# Fitting a nanobody to a DUF6984 protein

The surface our nanobody covers is a set of beta strands and neighboring loops, where oily side chains sit alongside charged ones. It belongs to a DUF6984 family protein from Sphingobacterium daejeonense. Every structure and every effect on binding described here comes from prediction, not from laboratory measurement.

Target, possibly one domain of the protein: MENRNLNIQEVLFVESLLKDTVEWKKYILQLRTAKIIDLNVKYCLRFLLQEYNYNDIETFGSNMLQKQVIDLDSVPVLISLDLDRNGNLYELDVWKSDFSDISINIFDTKVVVVNRH

Starting nanobody: QVQLVESGGGSVQAGGSLRLSCAASGVTLGIIPSGWFRQAPGKQREFVAAIYPGTTTTYYADSVKGRFTITRDNAKNTMYLQMDSLKPEDTAVYYCNAIAEGRGFLLGDYWGQGTQVTVSS

Here is the predicted structure of the unmutated complex.
Amino acid sequence: MENRNLNIQEVLFVESLLKDTVEWKKYILQLRTAKIIDLNVKYCLRFLLQEYNYNDIETFGSNMLQKQVIDLDSVPVLISLDLDRNGNLYELDVWKSDFSDISINIFDTKVVVVNRH
Amino acid sequence: QVQLVESGGGSVQAGGSLRLSCAASGVTLGIIPSGWFRQAPGKQREFVAAIYPGTTTTYYADSVKGRFTITRDNAKNTMYLQMDSLKPEDTAVYYCNAIAEGRGFLLGDYWGQGTQVTVSS
């Protein structure tokens, strides 16, 4: 397993999700200093925070936010940004609602993200 | 080892109700997507309903909207499919499914063995 830097599209996309959160300054700092643990899952970003080592970051804690975008076949694609047990950035997940393949490019800044209620 | 075990299938007359259960072990349903598929004889497996991590995020196939309700009991690590107003067209083997991509699991697509639902007119 290799870690890598986030690319600019990934940073911009995650920052757009964070902008309305209460603790956005904390999370943006974590994001801008983090690396990605590459799980080889499309659109999945597992964050490795600067102060963590590999032994400290393995557990999902909670969902911070969930949003969606509508794919070309009108099926919603769910976007989930999660925290670890310590309340720090953990993982971005993307799931199509009927479990079929996603056609759009989620990290394209032209994609409209709609709040889920 | 991941196991998904369906129960609650059976025979019912049109207009009746059934409740399917999917008990999971080796995976936590509350932190990954899970749902139900069905397959009628001679047809491809089709999506029925899904439930996602989070409070109440669910999604249904058009053919079952308003008649079926998917829920999850995190304490029991079990998901359910309440099937009301059943039609003969709902006759199929129903499979529960959990998709463990991310969240502490490497790539994995887990299926139960299926439970038969038969709706007679």

Numbering is sequential along each chain, with no antibody scheme. Each step swaps binder residues in the baseline, the best design so far. CDR1, CDR2 and CDR3 are the nanobody's binding loops.

## Step 1

Problem: What do A50L and Y52F in CDR2 do alongside R103K in CDR3?

Solution: The variant ranks far lower, with no reliable pose. In the baseline, Ala50 rests on target Phe99, Tyr52 hydrogen-bonds to the backbone of target Lys96 and Ser97, and Arg103 pairs with target Asp82 and Asp93. Phenylalanine lacks tyrosine's hydroxyl, but any of the swaps could be responsible.

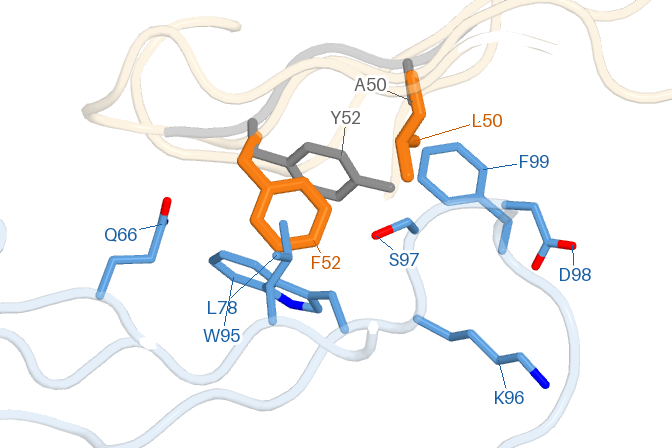
Y52F and A50L overlaid on the earlier pose near target Trp95, Ser97 and Phe99, with old side chains gray, new ones orange and target residues blue. Each close-up shows one of several predicted models, with close polar atoms joined by dashes; the discussion ignores those that don't recur across predictions.

## Step 2

Problem: How does reversing a CDR3 charge with D109R play out?

Solution: It is predicted to stabilize the complex and becomes the baseline. Asp109 has no lasting contact, while the longer arginine hydrogen-bonds to the backbone of target Phe99. That added reach may explain the gain.

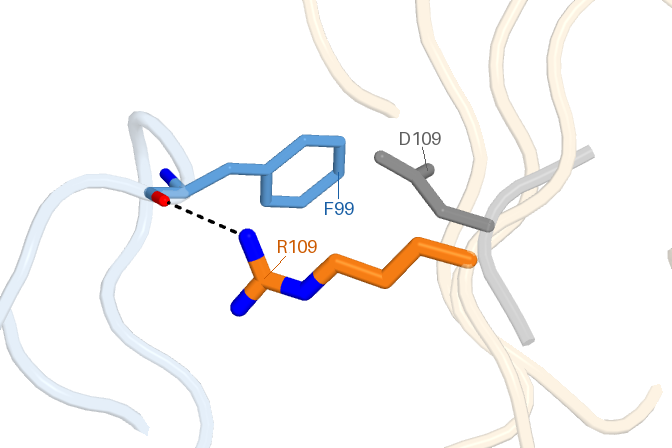
D109R beside target Phe99.

## Step 3

Problem: What follows from T55N and Y59S in CDR2, plus F105Y in CDR3?

Solution: The trio is expected to hurt. Tyr59 lies across target Val75, Pro76, Ser97 and Asp98, whereas serine only grazes Ser97. Binder Arg103 also loses its salt bridge to target Asp93. Positions 55 and 105 make no consistent contact either way, so suspicion falls on the missing ring.

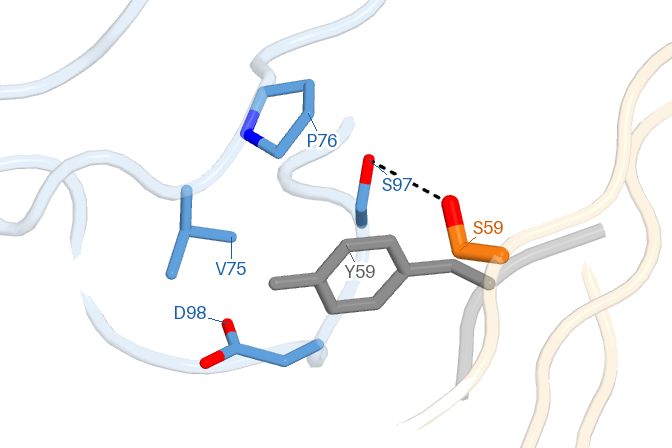
Y59S with target Val75, Pro76, Ser97 and Asp98.

## Step 4

Problem: How does S34M in CDR1 fare with F105G and R109P in CDR3?

Solution: It underperforms badly in silico, and its placement is uncertain. Ser34 only brushes target Phe99, and Phe105 has no stable partner. Proline cannot donate Arg109's hydrogen bond, and together with glycine it might reshape CDR3.

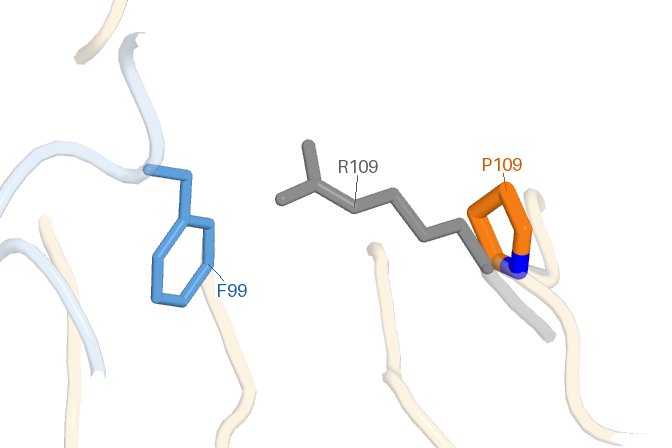
R109P overlaid on the earlier pose beside target Phe99.

## Step 5

Problem: What happens with two new aromatics, T57Y in CDR2 and I99W in CDR3?

Solution: The ranking is essentially unchanged, and the baseline stays. Tyr57 trades threonine's hydrogen bond with target Arg116 for one with Ser97, and touches Leu78 and His117. Binder Trp99 meets target Phe99 as isoleucine does, but binder Tyr52 and Arg109 lose their contacts with that residue. Gains and losses may cancel.

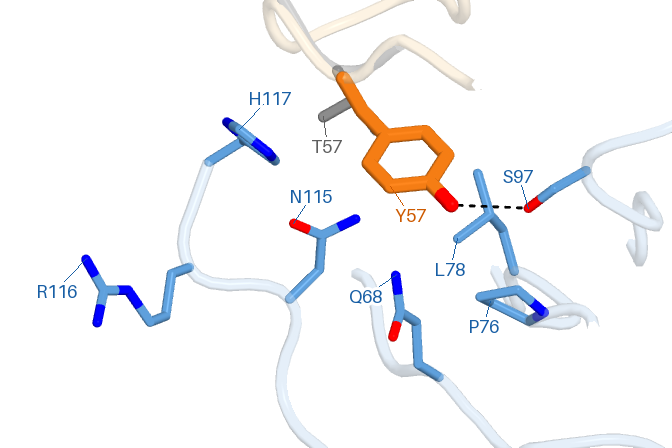
T57Y with target Leu78, Ser97, Arg116 and His117.

## Step 6

Problem: What comes of P33A, Y52E and G102K, one in each loop?

Solution: This is expected to be a much weaker binder, with no trustworthy pose. Pro33 and Tyr52 both press on target Trp95 and Phe99, while Gly102 skims the surface. Shrinking one and charging the others could disrupt this hydrophobic fit.

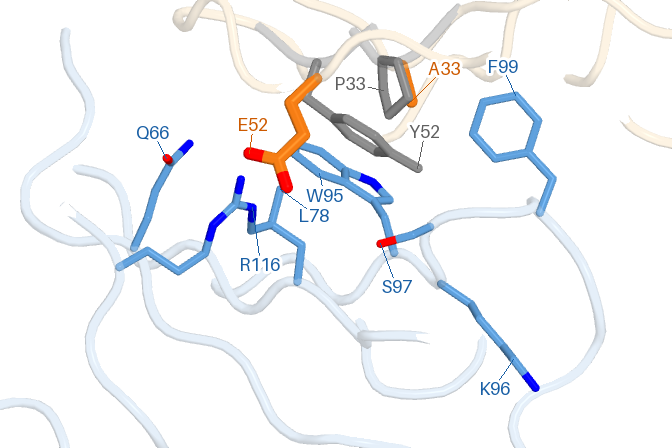
Y52E and P33A overlaid on the earlier pose near target Leu78, Trp95 and Phe99.

## Step 7

Problem: Where do T55L and Y59K in CDR2, with G104M in CDR3, leave the design?

Solution: They rank far lower, and no convincing complex emerges. Thr55 has no regular contact to lose. Lysine removes Tyr59's flat ring, and methionine adds bulk where Gly104 grazes target Arg46 and Tyr90; either might matter.

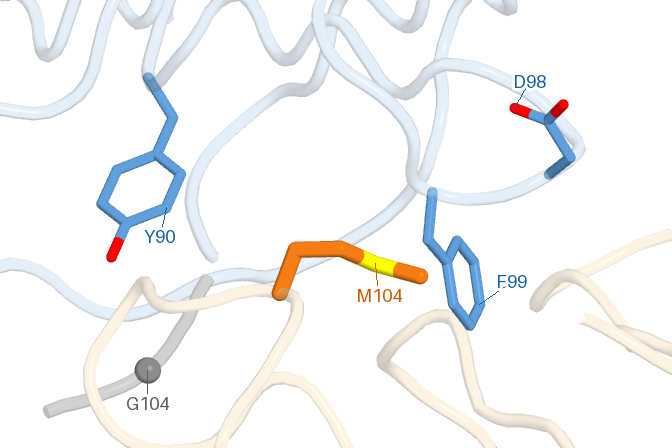
G104M overlaid on the earlier pose, with target Tyr90, Asp98 and Phe99.

## Step 8

Problem: What does P33R in CDR1 do alone?

Solution: It is predicted to destabilize the complex. Arginine touches target Trp95 and Phe99 just as proline does, so the contacts leave the drop unexplained. A compact, rigid, nonpolar residue may simply suit these rings better.

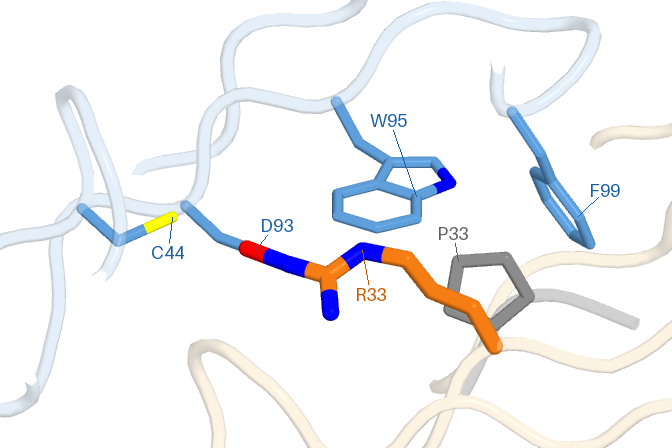
P33R with target Trp95 and Phe99.

## Step 9

Problem: What is the effect of I32R in CDR1 and G54R in CDR2?

Solution: The pair outperforms the baseline in silico and replaces it. Neither original residue holds a contact. Now the pose shifts: both arginines form salt bridges with target Glu91 and Asp93, and Arg54 also reaches Asp82 and leans on Phe60. Matching this acidic patch plausibly outweighs Arg32's closeness to the like-charged target Arg46.

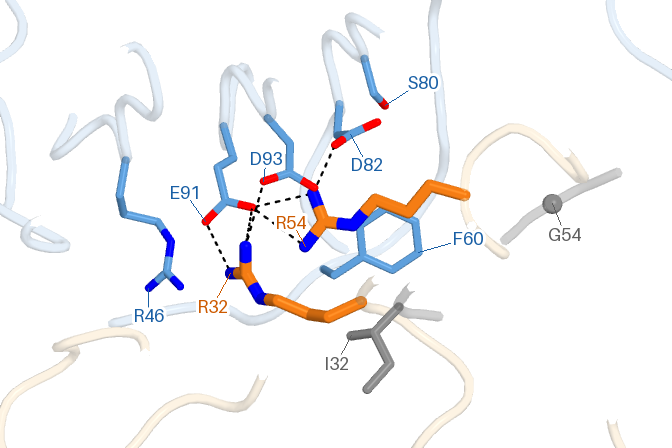
G54R and I32R with target Arg46, Phe60, Asp82, Glu91 and Asp93.

## Step 10

Problem: How does R54S in CDR2 combine with F105D and L106I in CDR3?

Solution: A weaker binder is expected. Ser54 gives up arginine's salt bridges, a likely cost, and binder Arg32 loses target Asp93. Asp105 keeps target Ile37 and exchanges contact with Ile57 for a hydrogen bond to Tyr54. Ile106 only brushes target Leu39, which leucine sits against.

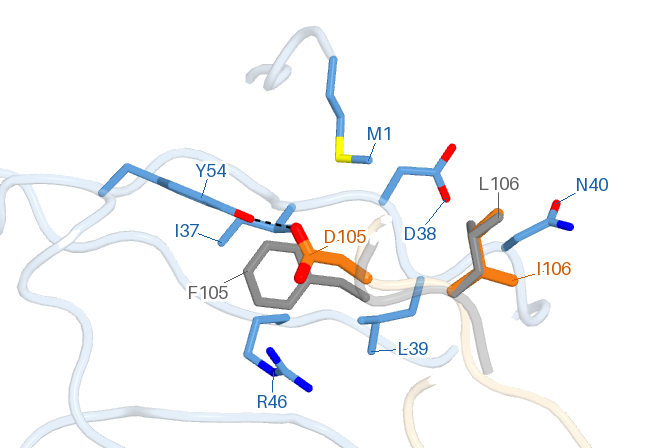
F105D and L106I with target Ile37, Leu39 and Tyr54.

## Step 11

Problem: What about R54P and Y59P in CDR2, with I99L in CDR3?

Solution: The design ranks far lower and has no dependable pose. The prolines remove Arg54's charge and Tyr59's ring, and may distort CDR2. The subtler change at binder Ile99, which contacts target Trp95 and Phe99, cannot be judged separately.

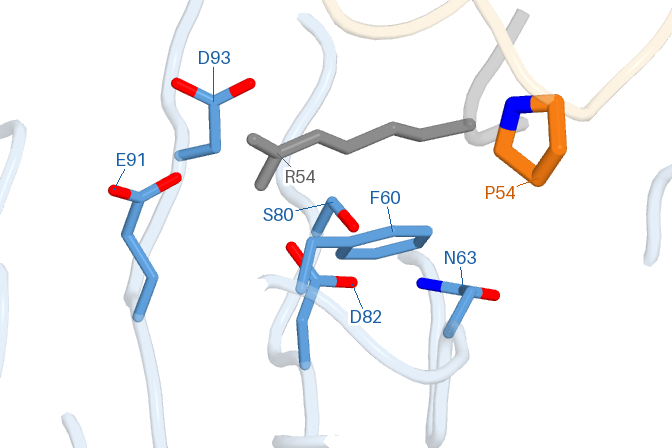
R54P overlaid on the earlier pose near target Asp82, Glu91 and Asp93.

## Step 12

Problem: What results from G30R in CDR1, with R103S and G108Y in CDR3?

Solution: The set is expected to help, and all three swaps carry forward. None of these positions holds a persistent contact before or after, so the interface offers no direct explanation. Arg103 is by now off the acidic patch, which Arg32 and Arg54 occupy, and that may make it dispensable.

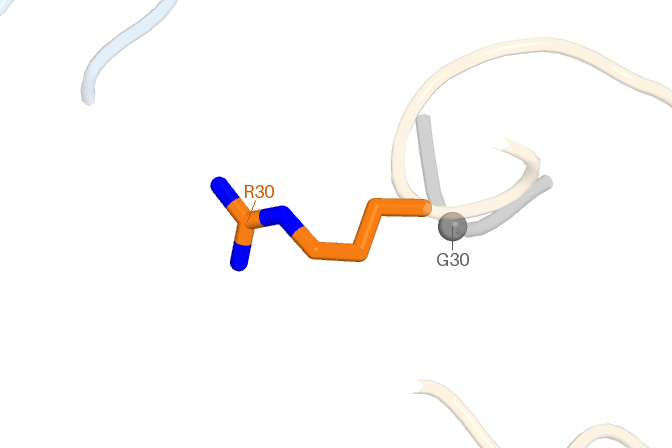
G30R, with no target residue close enough to draw.

## Step 13

Problem: How does CDR2 respond to A50P and R54W?

Solution: The pair is predicted to destabilize the complex severely. Pro50 still touches target Phe99, although binder Phe47 loses it. Trp54 rests on target Phe60 and Asn63 but cannot replace the salt bridges to Asp82, Glu91 and Asp93. Bulk seems a poor substitute for charge, though the proline may contribute.

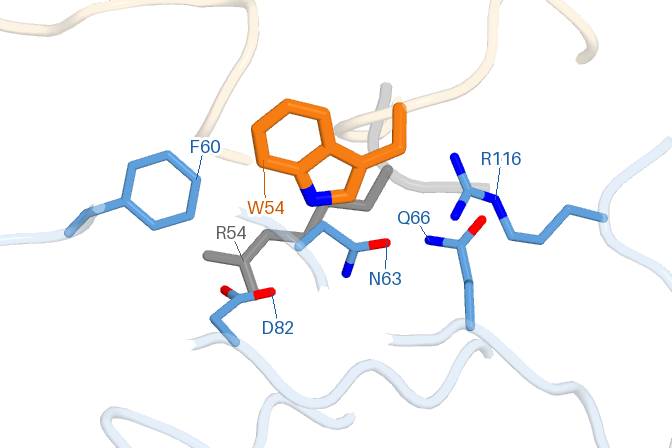
R54W with target Phe60, Asn63 and Asp82, the old binder overlaid on the new pose.

## Step 14

Problem: What do G35D, Y59R and I99Y, spread across the three loops, produce?

Solution: The variant underperforms heavily in silico, leaving its pose unresolved. Aspartate puts a charge where Gly35 grazes target Phe99, arginine displaces Tyr59's ring, and tyrosine enlarges binder Ile99 beside target Trp95. Each is a possible cause.

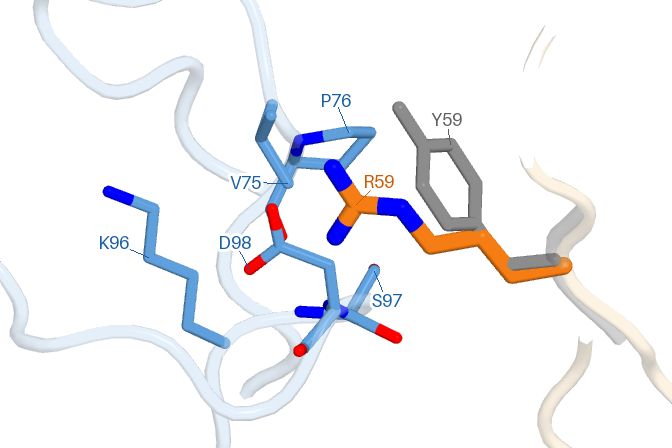
Y59R overlaid on the earlier pose near target Val75, Pro76, Ser97 and Asp98.

## Step 15

Problem: How do I99F and L107F in CDR3 compare with the baseline?

Solution: They rank lower. The new ring at binder position 99 keeps target Phe99 but loses Trp95, and several CDR2 contacts slip. Phe107 preserves leucine's contacts with target Leu39 and Val41, including a backbone hydrogen bond to Leu39. The extra bulk appears to add nothing.

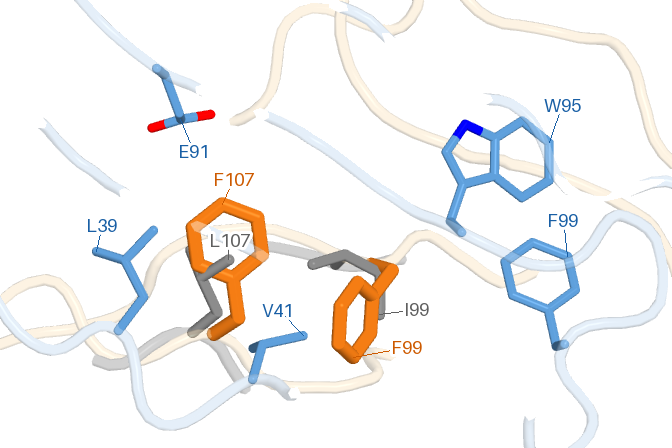
L107F and I99F with target Leu39, Val41, Trp95 and Phe99.

## Step 16

Problem: What changes with E101L and L106F in CDR3?

Solution: These swaps are expected to hurt. Leu101 touches target Ile57 but forfeits glutamate's salt bridge to Arg46. Phe106 spreads from target Leu39 onto Asp38 and Asn40. The wider packing perhaps fails to repay the lost charge pair.

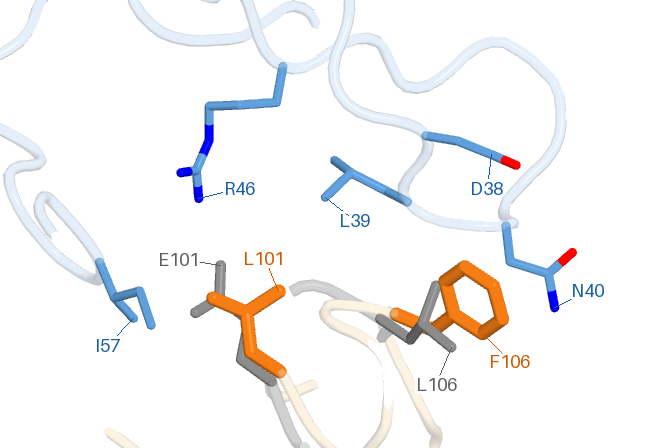
L106F and E101L with target Leu39, Asn40, Arg46 and Ile57.

## Step 17

Problem: How does Y52R in CDR2 fare with F105G and L106I in CDR3?

Solution: A far weaker binder is predicted. The pose shifts, and Arg52 bonds to target Gln66 and the Lys67 backbone, abandoning tyrosine's hold on Trp95, Lys96 and Ser97. Gly105 loses target Met1 and Ile37, while Ile106 moves from Leu39 to Asn40. Tyr52 may be needed to position the nanobody, though it never changes alone.

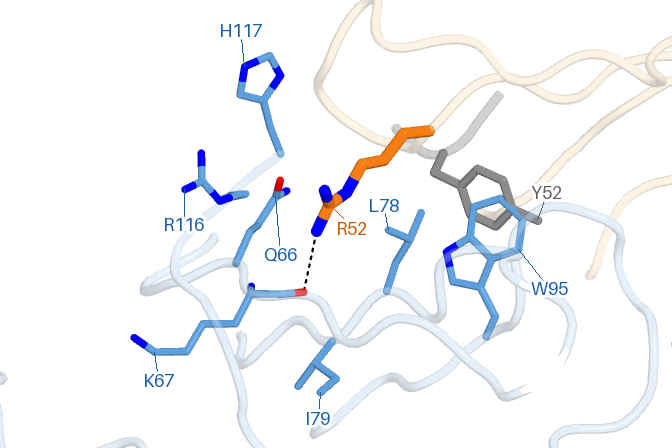
Y52R with target Gln66, Lys67, Leu78 and Trp95.

## Step 18

Problem: What does Y59S in CDR2 do by itself?

Solution: It underperforms in silico. Serine hydrogen-bonds to the backbone of target Ser97 but leaves Val75, Pro76 and Asp98 uncovered, and binder Ile99 loses target Phe99. This isolated swap suggests the ring's broad coverage is worth more than the new bond.

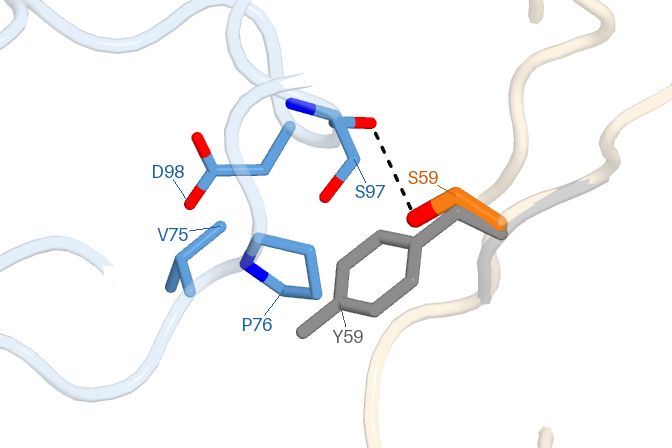
Y59S with target Val75, Pro76, Ser97 and Asp98.

## Step 19

Problem: What is the outcome of F105G and R109E in CDR3?

Solution: The variant ranks about level, and the baseline is kept. Gly105 gives up packing on target Met1 and Ile37, and Glu109 only grazes Phe99. Elsewhere contacts reshuffle: binder Thr55 gains a hydrogen bond to target Gln66, while binder Arg54 loses its bridge to Asp93. Neither Phe105 nor Arg109 looks essential at this stage.

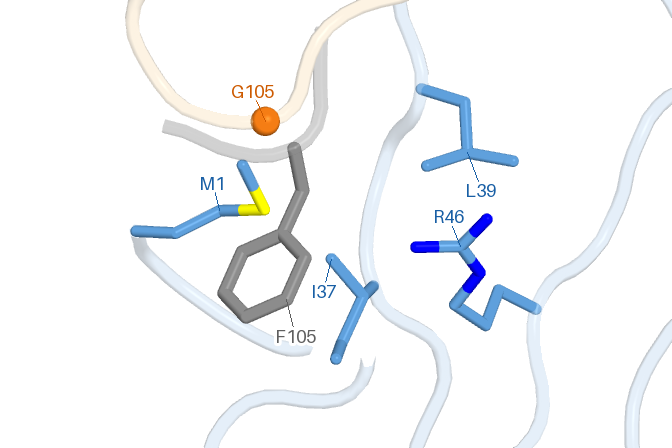
F105G with target Met1, Ile37, Leu39 and Arg46.

## What this target wants

The best design comes from step 12 and carries G30R, I32R, G54R, R103S, G108Y and D109R. It ranks far higher than the start, with a confidently predicted interface.

Final nanobody: QVQLVESGGGSVQAGGSLRLSCAASGVTLRIRPSGWFRQAPGKQREFVAAIYPRTTTTYYADSVKGRFTITRDNAKNTMYLQMDSLKPEDTAVYYCNAIAEGSGFLLYRYWGQGTQVTVSS

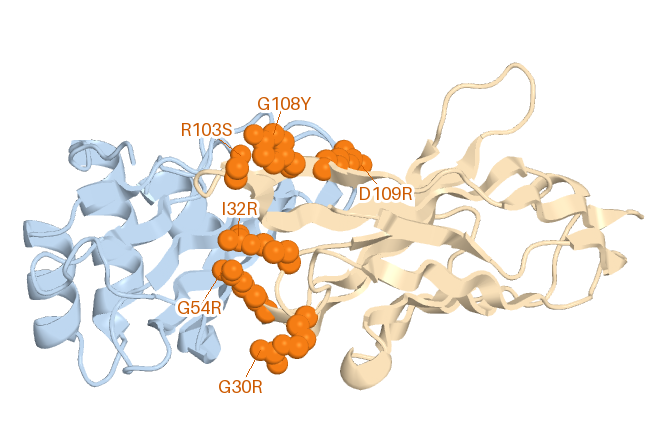
The final complex, with the target pale blue, the binder pale orange and side chains that differ from the start as orange spheres.

The predictions favor compact nonpolar residues around target Trp95 and Phe99. Binder Pro33 and Ile99 touch both, while Ala50 and framework Phe37 and Phe47 surround target Phe99. Nearby, they favor tyrosine at binder position 52, for packing and backbone hydrogen bonds, and at 59, to cover target Val75 and Pro76.

They also favor matched charges: binder Arg32 and Arg54 at the acidic patch of target Asp82, Glu91 and Asp93, and binder Glu101 opposite target Arg46. Binder Leu106 and Leu107 suffice against target Leu39, while positions 105 and 109 look more flexible in their requirements.

The clearest swaps to avoid, each tested alone, are arginine at binder position 33 and serine at 59. Evidence from combined swaps also argues against replacing Tyr52, neutralizing Arg54 or Glu101, and adding prolines to the binding loops.